# Redesigning a minibinder for a Verrucomicrobiota response regulatory domain

The binder covered a surface of two helices and neighbouring loops on a response regulatory domain-containing protein from Verrucomicrobiota. This surface was largely nonpolar, bordered by charged side chains. No binder was made or assayed: every structure and outcome here was computed.

Target: MQRYTDQPATLDVSDLLPEISLPMEKRTVLLLEDDHEFQSIMNEFLSSHGFKVVSVQNGVEGVHEILASDFEVILCDMMMPTLPGDMFFRAVERMRPHLCNRFIFMTGHRGNPKVNDFIRGVNGTILSKPFHVDDLLEMIAFVQVRTAVN

Starting binder, 94 residues: ETYNMRFPASMDEDEFKELKKAFSEVFEEFDSLGVKVKEYDDGSLELSFVFYYDDDDDDDDDDDDDDDDEVLLTIYLYEDDGEFYIEYETEPVQ

In silico complex, binder last:
């Protein structure tokens, strides 16, 4: 196995084209959020921290995306109405089960009891709105460590 | 009121069959919510689910949509002109 530090890190253009044309799946986040303003805030924040963000507004679009790409973290807003987050998670569980431990479930301040019971039942990671940006980054790091053992 | 969107599945026939199976199994798992699954002779799949649209967690609303409105989600998985599609539609339940 070759060490990845053998390559010149500062050269990036045409001389490296064949090697850099490979897909890169590092730091890619899927965001399921139907609120355009909050989605825009999340996109700006995560992008400024080096994440590539793919954003969708519902679970049906989410299924489409998880079939097309791999994601290091899935931020799933459980307050979105179409296809609900619990059904989306079950679809991912059947189709791409390795993604299940990459979920961070976002809930409202009080939370819906059915949603909270679901998240508890799948031993899910919860991020309650409103949250500080540091809490989000810490939760992402937690998921990255947890999934790196796979 | 009625909203519809379609996007290409970008997958081959075997992958699309697995997609249809996964959606059917998920919808059947949530059967207590009035889920329906229909498969047509041409292999297309229609799945429907009634969910409740909650305006807000706001306790201060009047009677206009404090209660959940029922919305019908319908998902269509089908082939058209050699391409496979995921299509969905939401509409109010009357």
């Amino acid at each position: 196995m070759q060490r990845y530090t053998d390559q010149p890190a500062t050269l990036d253009v045409s001389d490296l084209l064949p090697e850099i044309s490979l897909p890169m799946e590092k730091r890619t986040v899927l965001l399921l959020e139907d609120d355009h303003e909050f989605q825009s805030i999340m996109n700006e924040f995560l992008s400024s921290h080096g994440f590539k963000v793919v954003s969708v507004q519902n679970g049906v679009e989410g299924v489409h995306e998880i079939l097309a790409s791999d994601f290091e973290v899935i931020l799933c807003d459980m307050m979105m109405p179409t296809l609900p987050g619990d059904m989306f998670f079950r679809a991912v569980e059947r189709m791409r089960p390795h993604l299940c431990n990459r979920f961070i479930f976002m809930t409202g301040h009080r939370g819906n009891p059915k949603v909270n019971d679901f998240i508890r039942g799948v031993n899910g990671t919860i991020l309650s709105k409103p949250f500080h940006v540091d809490d989000l980054l810490e939760m992402i790091a937690f998921v990255q460590v947890r999934t790196a053992v796979n | 009121e009625t909203y519809n969107m379609r996007f290409p599945a970008s997958m081959d026939e075997d992958e699309f069959k697995e997609l249809k199976k996964a959606f059917s199994e998920v919808f059947e798992e949530f059967d207590s919510l009035g889920v329906k699954v229909k498969e047509y002779d041409d292999g297309s799949l229609e799945l429907s689910f009634v969910f409740y649209y909650d305006d807000d967690d706001d306790d201060d609303d009047d009677d206009d949509d404090d209660d959940d409105d029922e919305v019908l989600l319908t998902i269509y998985l089908y082939e058209d002109d050699g391409e496979f599609y995921i299509e969905y539609e939401t509409e109010p339940v009357q």

At the start, the binder's first helix lay against target L67, M87, R90, R94 and M95, while its strands met target V60, E61 and the P81–P84 loop. Each round applied two changes to the incumbent, the best design so far.

## Round 1: F49I/V71Y

As a result of F49I/V71Y, predicted affinity rose, and the variant became the incumbent. On a binder strand, F49 had packed against target P84 and M87, whereas the smaller I49 kept only M87. Neither V71 nor Y71, on another strand, touched the target steadily, so the contacts did not explain the gain.

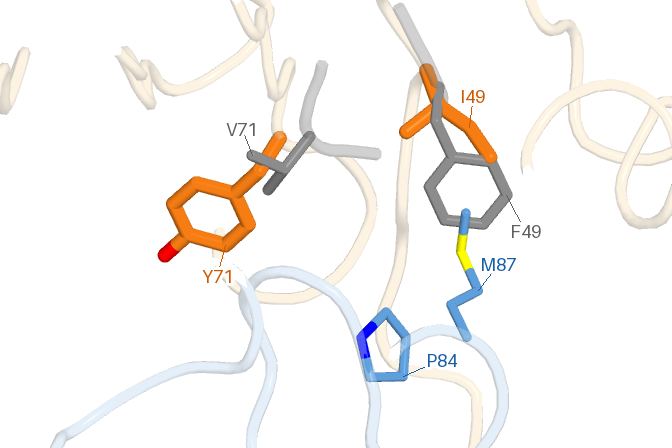
F49I/V71Y with target P84 and M87, showing old side chains in gray, new ones in orange and target residues in blue. Here and below, any dashes link polar atoms that lie close in one sampled model; a bond that most other predictions lack is treated as absent in the text.

## Round 2: V26L/E29D

As a variant of the incumbent, V26L/E29D was a far weaker predicted binder and was dropped. In the binder helix, L26 kept valine's contacts with target M87, R90 and A91 but lost R94. E29 had formed salt bridges to target R90 and R94, while D29, one carbon shorter, reached only R94. Either change could have loosened the helix.

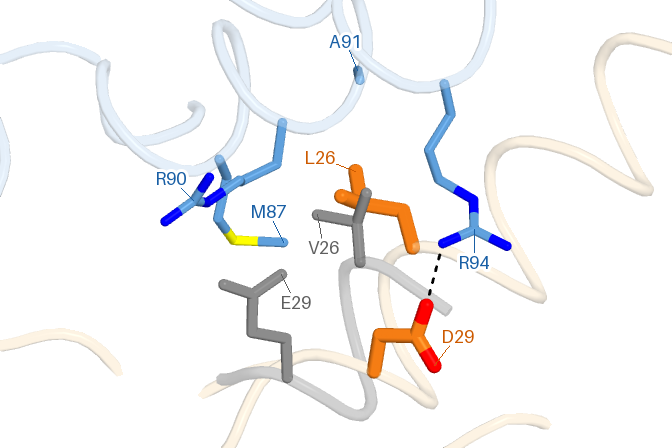
V26L/E29D with target M87, R90, A91 and R94.

## Round 3: F51L/Y53H

Given F51L/Y53H, the binder was expected to bind better, and both changes were kept. Strand residue F51 had only grazed target P81, but L51 packed against P84 and M87, suggesting that leucine fitted this nonpolar patch better. In the following loop, H53 had less contact with target P81 than tyrosine had. Binder M5 also gained target V60 and E61, and R6 a backbone hydrogen bond to H64.

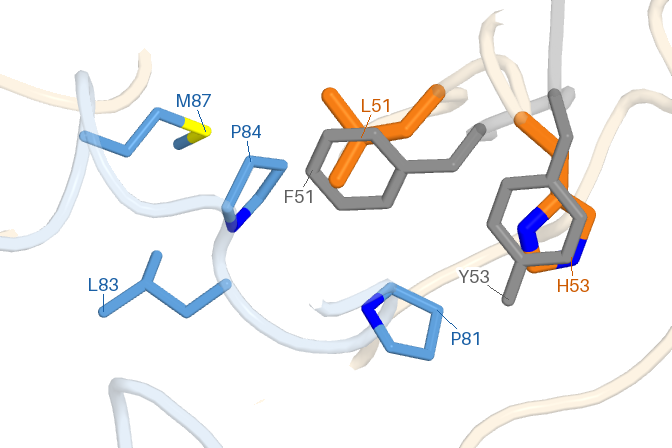
F51L/Y53H with target P81, L83, P84 and M87.

## Round 4: M5A/F7Y

Within the binder, M5A/F7Y lowered computed affinity and was discarded. Alanine in the first strand gave up methionine's packing on target V60, E61 and H64. Loop residue Y7 kept target H64 and traded L67 for packing and a hydrogen bond with E61. Binder R6 lost its hydrogen bond, so the new polar contact may not have repaid the losses.

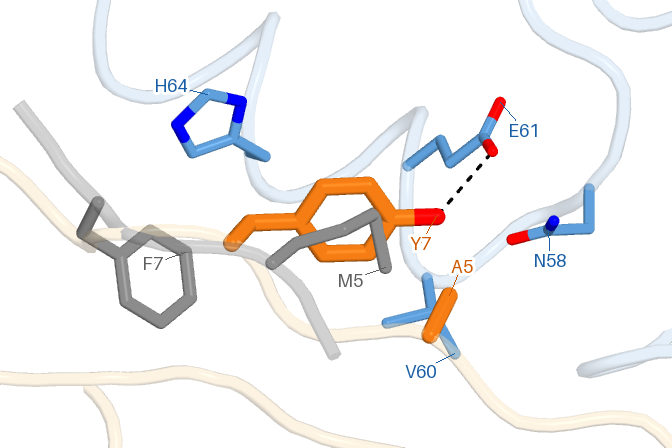
M5A/F7Y with target N58, V60, E61 and H64, the old binder laid onto the new pose.

## Round 5: A22S/Y88K

The pair A22S/Y88K fell far below the incumbent in predicted binding and was set aside. No reliable bound arrangement emerged. Helix residue A22 had sat against target R94 and M95. Strand residue Y88 had hydrogen-bonded to target N58 and E61 while packing on V60 and T82. Losing that ring and hydroxyl was a plausible cause, though polar serine may also have contributed.

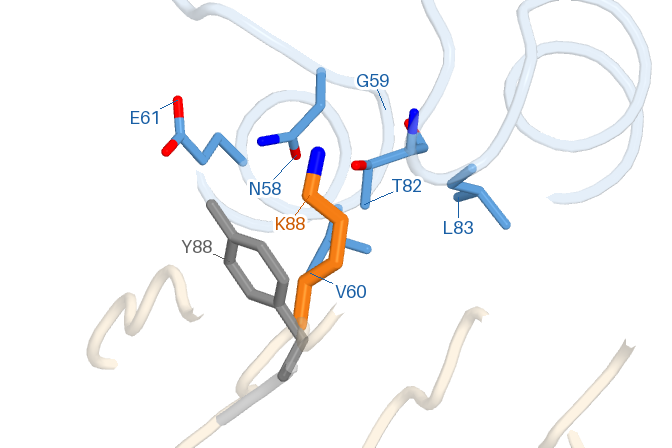
Y88K with target N58, V60, E61 and T82, the variant laid onto the earlier design's pose.

## Round 6: E29D/D56E

With E29D/D56E, much predicted affinity was lost, and the incumbent stayed. D29 again held target R94 but missed R90, and the binder shifted, losing M5's contacts with target V60 and E61. Loop position 56 had no steady contact either way. This second large loss with aspartate suggested that glutamate's reach mattered.

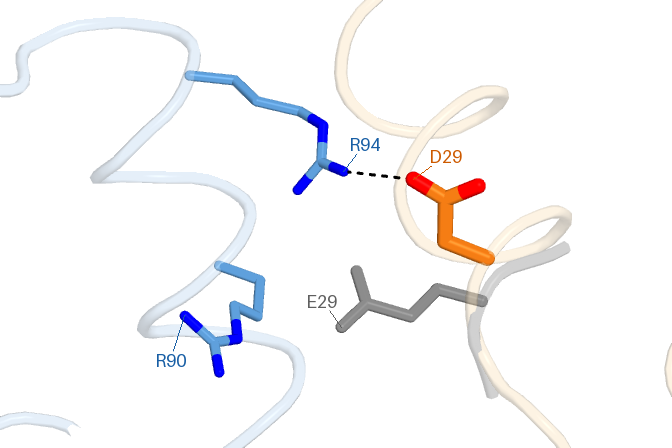
E29D with target R90 and R94.

## Round 7: F7L/D59E

The F7L/D59E variant was a stronger modelled binder and replaced the incumbent. In the early loop, L7 only brushed target H64 and L67, where phenylalanine had packed, but neighbouring P8 gained L67. The smaller side chain may have let the loop settle differently. Position 59, in the binder's acidic loop, made no steady contact before or after.

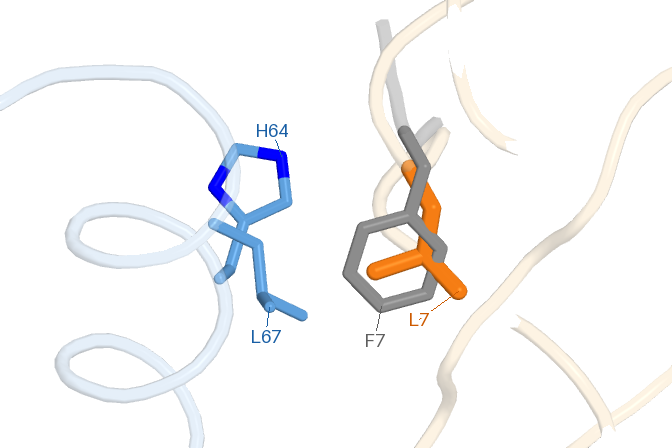
F7L with target H64 and L67.

## Round 8: D56E/V93L

With D56E/V93L, the binder was expected to bind about as well, and the incumbent was retained. D56, which now packed on target M79, became a glutamate that skimmed M79, G108, R110 and G111. Position 93, near the binder's end, had no steady contact. Tolerance of D56E here pointed further toward E29D as the problem in round 6.

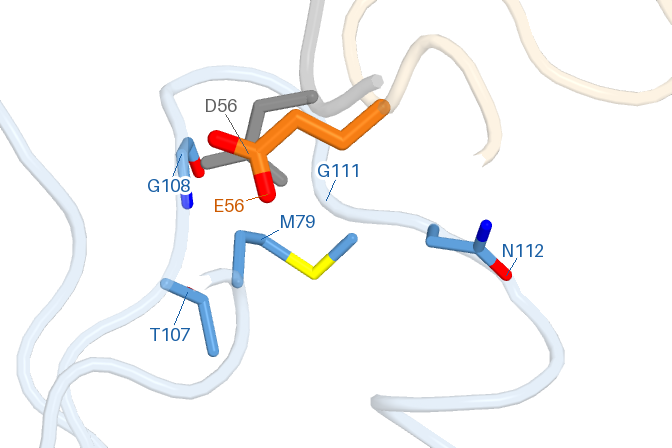
D56E with target M79, G108 and G111.

## Round 9: E15D/F30I

E15D/F30I decreased the binder's predicted affinity and was not kept. Near the start of the helix, the shorter D15 lost the salt bridge to target R96. Further along, F30 had spanned target D86, M87 and R90, while I30 met only M87. Binder E29 also lost R90, so the broad ring may have helped support its neighbour's salt bridge.

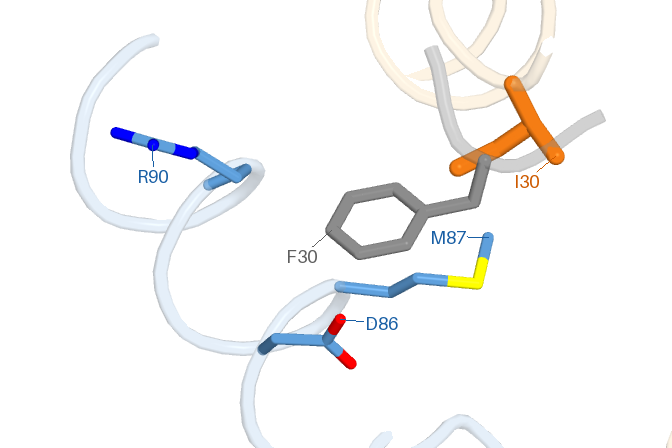
F30I with target D86, M87 and R90.

## Round 10: F27I/D54N

F27I/D54N trailed the incumbent in computed binding and was dropped. Helix residue F27 had packed on target M87, which the shorter isoleucine scarcely reached. In the loop, D54 had lightly touched target M79 and N112, and neutral N54 brushed only N112. Thinner packing on M87 seemed the likelier cause.

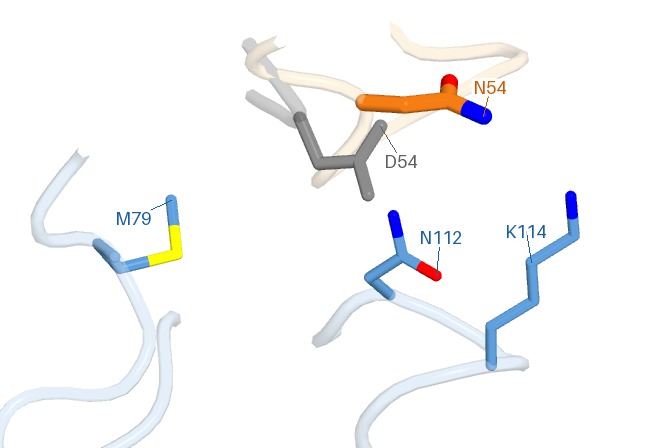
D54N with target M79, N112 and K114.

## Round 11: Y3H/I75V

After Y3H/I75V, predicted affinity was essentially unchanged, and the incumbent remained. In the first strand, H3 grazed target E61, where tyrosine had made no steady contact. Strand residue V75, one carbon smaller than isoleucine, loosened its packing on target V60, apparently at little cost.

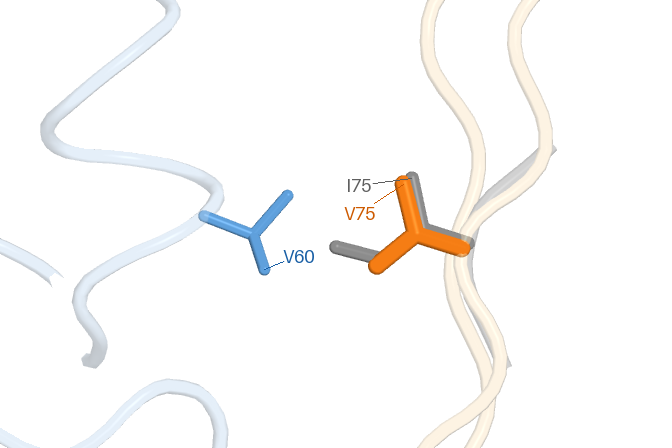
I75V with target V60.

## Round 12: L7R/L19G

The L7R/L19G variant was predicted to be a much weaker binder and was discarded. It could not be placed on the target with confidence. Glycine removed the helix side chain that had packed on target L67 and M95, and it also tends to destabilize helices. Arginine introduced a charge where loop residue L7 had skirted target H64 and L67. Either could have contributed.

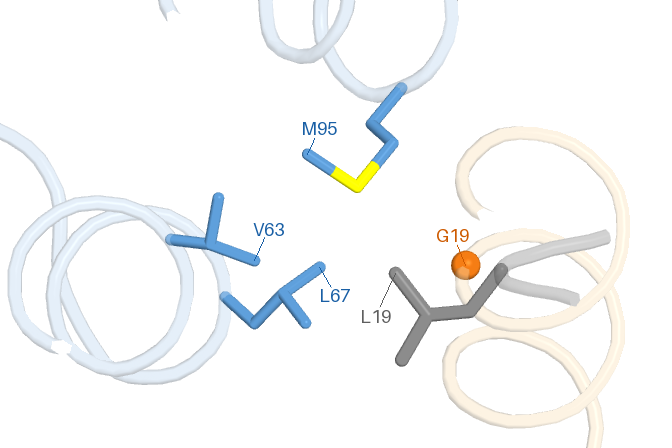
L19G with target V63, L67 and M95.

## Round 13: E15Q/L73F

Given E15Q/L73F, the binder was expected to bind worse, so neither change was kept. Uncharged Q15 lost the salt bridge to target R96. Strand residue F73 retained leucine's contacts with target T82 and L83 and added V60, but binder T90 lost T82. The missing charge, or crowding by the ring, may have outweighed the added contact.

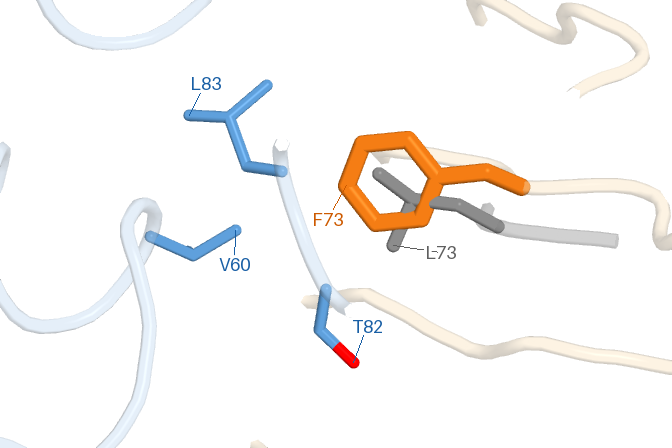
L73F with target V60, T82 and L83.

## Round 14: F30A/L51F

F30A/L51F sharply reduced computed affinity and was set aside. The bound position became uncertain. Alanine removed the ring covering target D86, M87 and R90, while phenylalanine replaced the leucine on P84 and M87. Earlier designs had accommodated F51, which made F30A the stronger suspect, although both changes bore on M87.

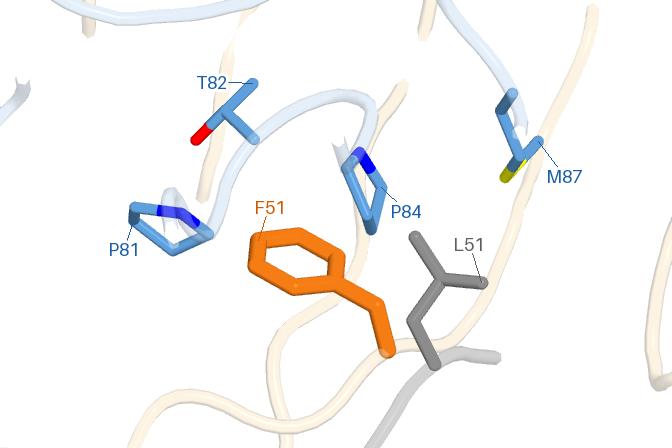
L51F with target P81, T82, P84 and M87, the variant laid onto the earlier design's pose.

## Round 15: P8V/Y71I

P8V/Y71I underperformed the incumbent in predicted binding and was dropped. Loop residue P8 had packed on target L67 and A68, whereas V8 met H64, and binder M5 lost its contacts. Y71 by now packed on target P81 and hydrogen-bonded to its backbone. Isoleucine, shorter and lacking a hydroxyl, did neither. Both proline's rigidity and tyrosine's reach may have mattered.

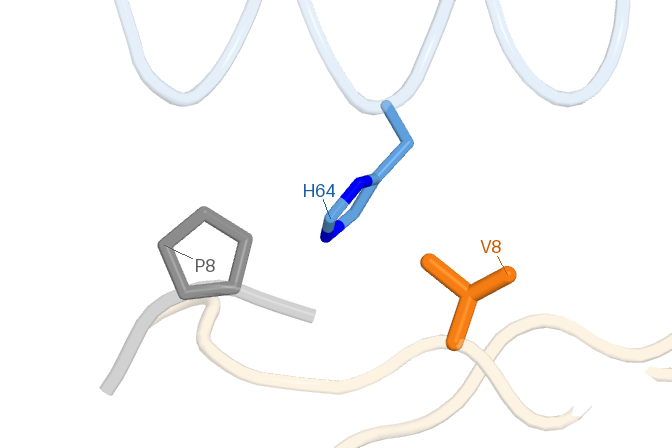
P8V with target H64, the old binder laid onto the new pose.

## Round 16: M11E/E15K

As a result of M11E/E15K, modelled affinity fell, and the incumbent stood. Loop residue E11 lost methionine's light contact with target L67, and binder P8 left L67 and A68. K15 put a positive charge near target R96, which was probably unfavorable even though binder E18 took over the salt bridge.

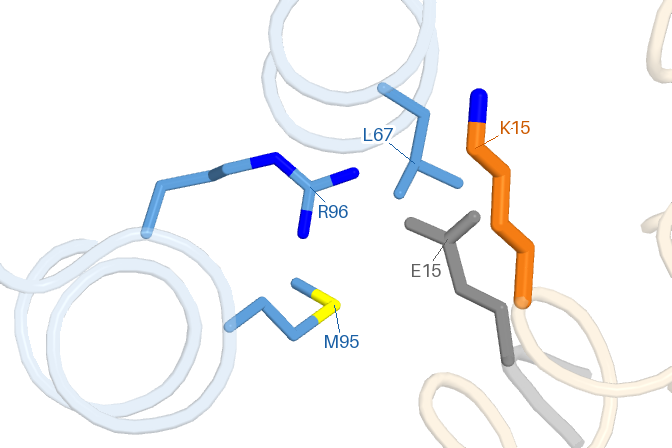
E15K with target L67, M95 and R96.

## Round 17: M5K/I86L

The M5K/I86L variant was predicted to bind about as well as the incumbent and was not adopted. K5 lost methionine's packing on target V60, E61 and H64, but binder Y3 and the N4 backbone picked up H64, perhaps compensating. Strand residue L86 packed on target V60 as isoleucine had.

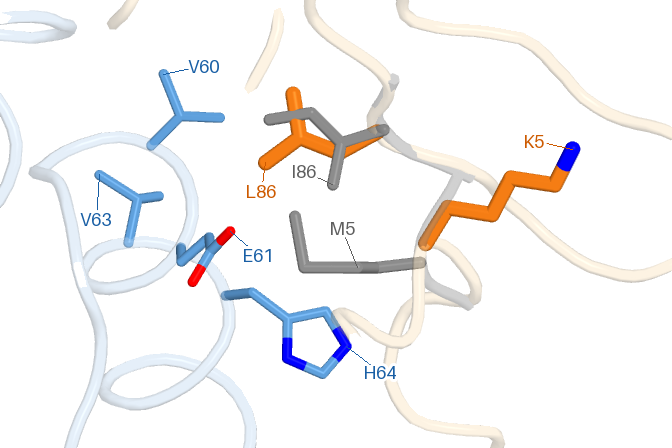
M5K/I86L with target V60, E61, V63 and H64.

## The resulting design

The best design came from round 7 and carried F7L/F49I/F51L/Y53H/D59E/V71Y. It was predicted to bind far better than the start, with a confidently modelled interface.

Final binder: ETYNMRLPASMDEDEFKELKKAFSEVFEEFDSLGVKVKEYDDGSLELSIVLYHDDDDDEDDDDDDDDDDEYLLTIYLYEDDGEFYIEYETEPVQ

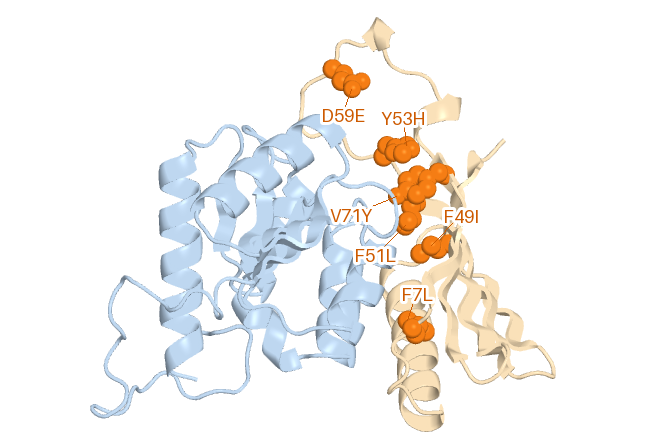
The whole final complex, with the target in pale blue, the binder in pale orange and side chains that differ from the start as orange spheres.

## What the target wants

Because changes came in pairs, each position's role is an inference. The predictions favor nonpolar cover over target M87 from binder V26, F27, F30 and L51, with rings at 27 and 30 but leucine at 51. Binder L19 and P8 should cover target L67, and a small residue such as A22 can sit against R94 and M95.

At the charged border, the predictions favor glutamate: binder E29 for target R90 and R94, E25 for R94, and E15 for R96. On the strands, they favor tyrosines that both pack and hydrogen-bond, with binder Y88 at target N58 and E61 and Y71 at P81. Binder positions 3, 5, 56, 75, 86 and 93 appeared more forgiving.

The predictions argue against shortening the glutamates at 15 and 29, removing or reversing the charge at 15, stripping the side chains from 19 and 30, and replacing either interface tyrosine.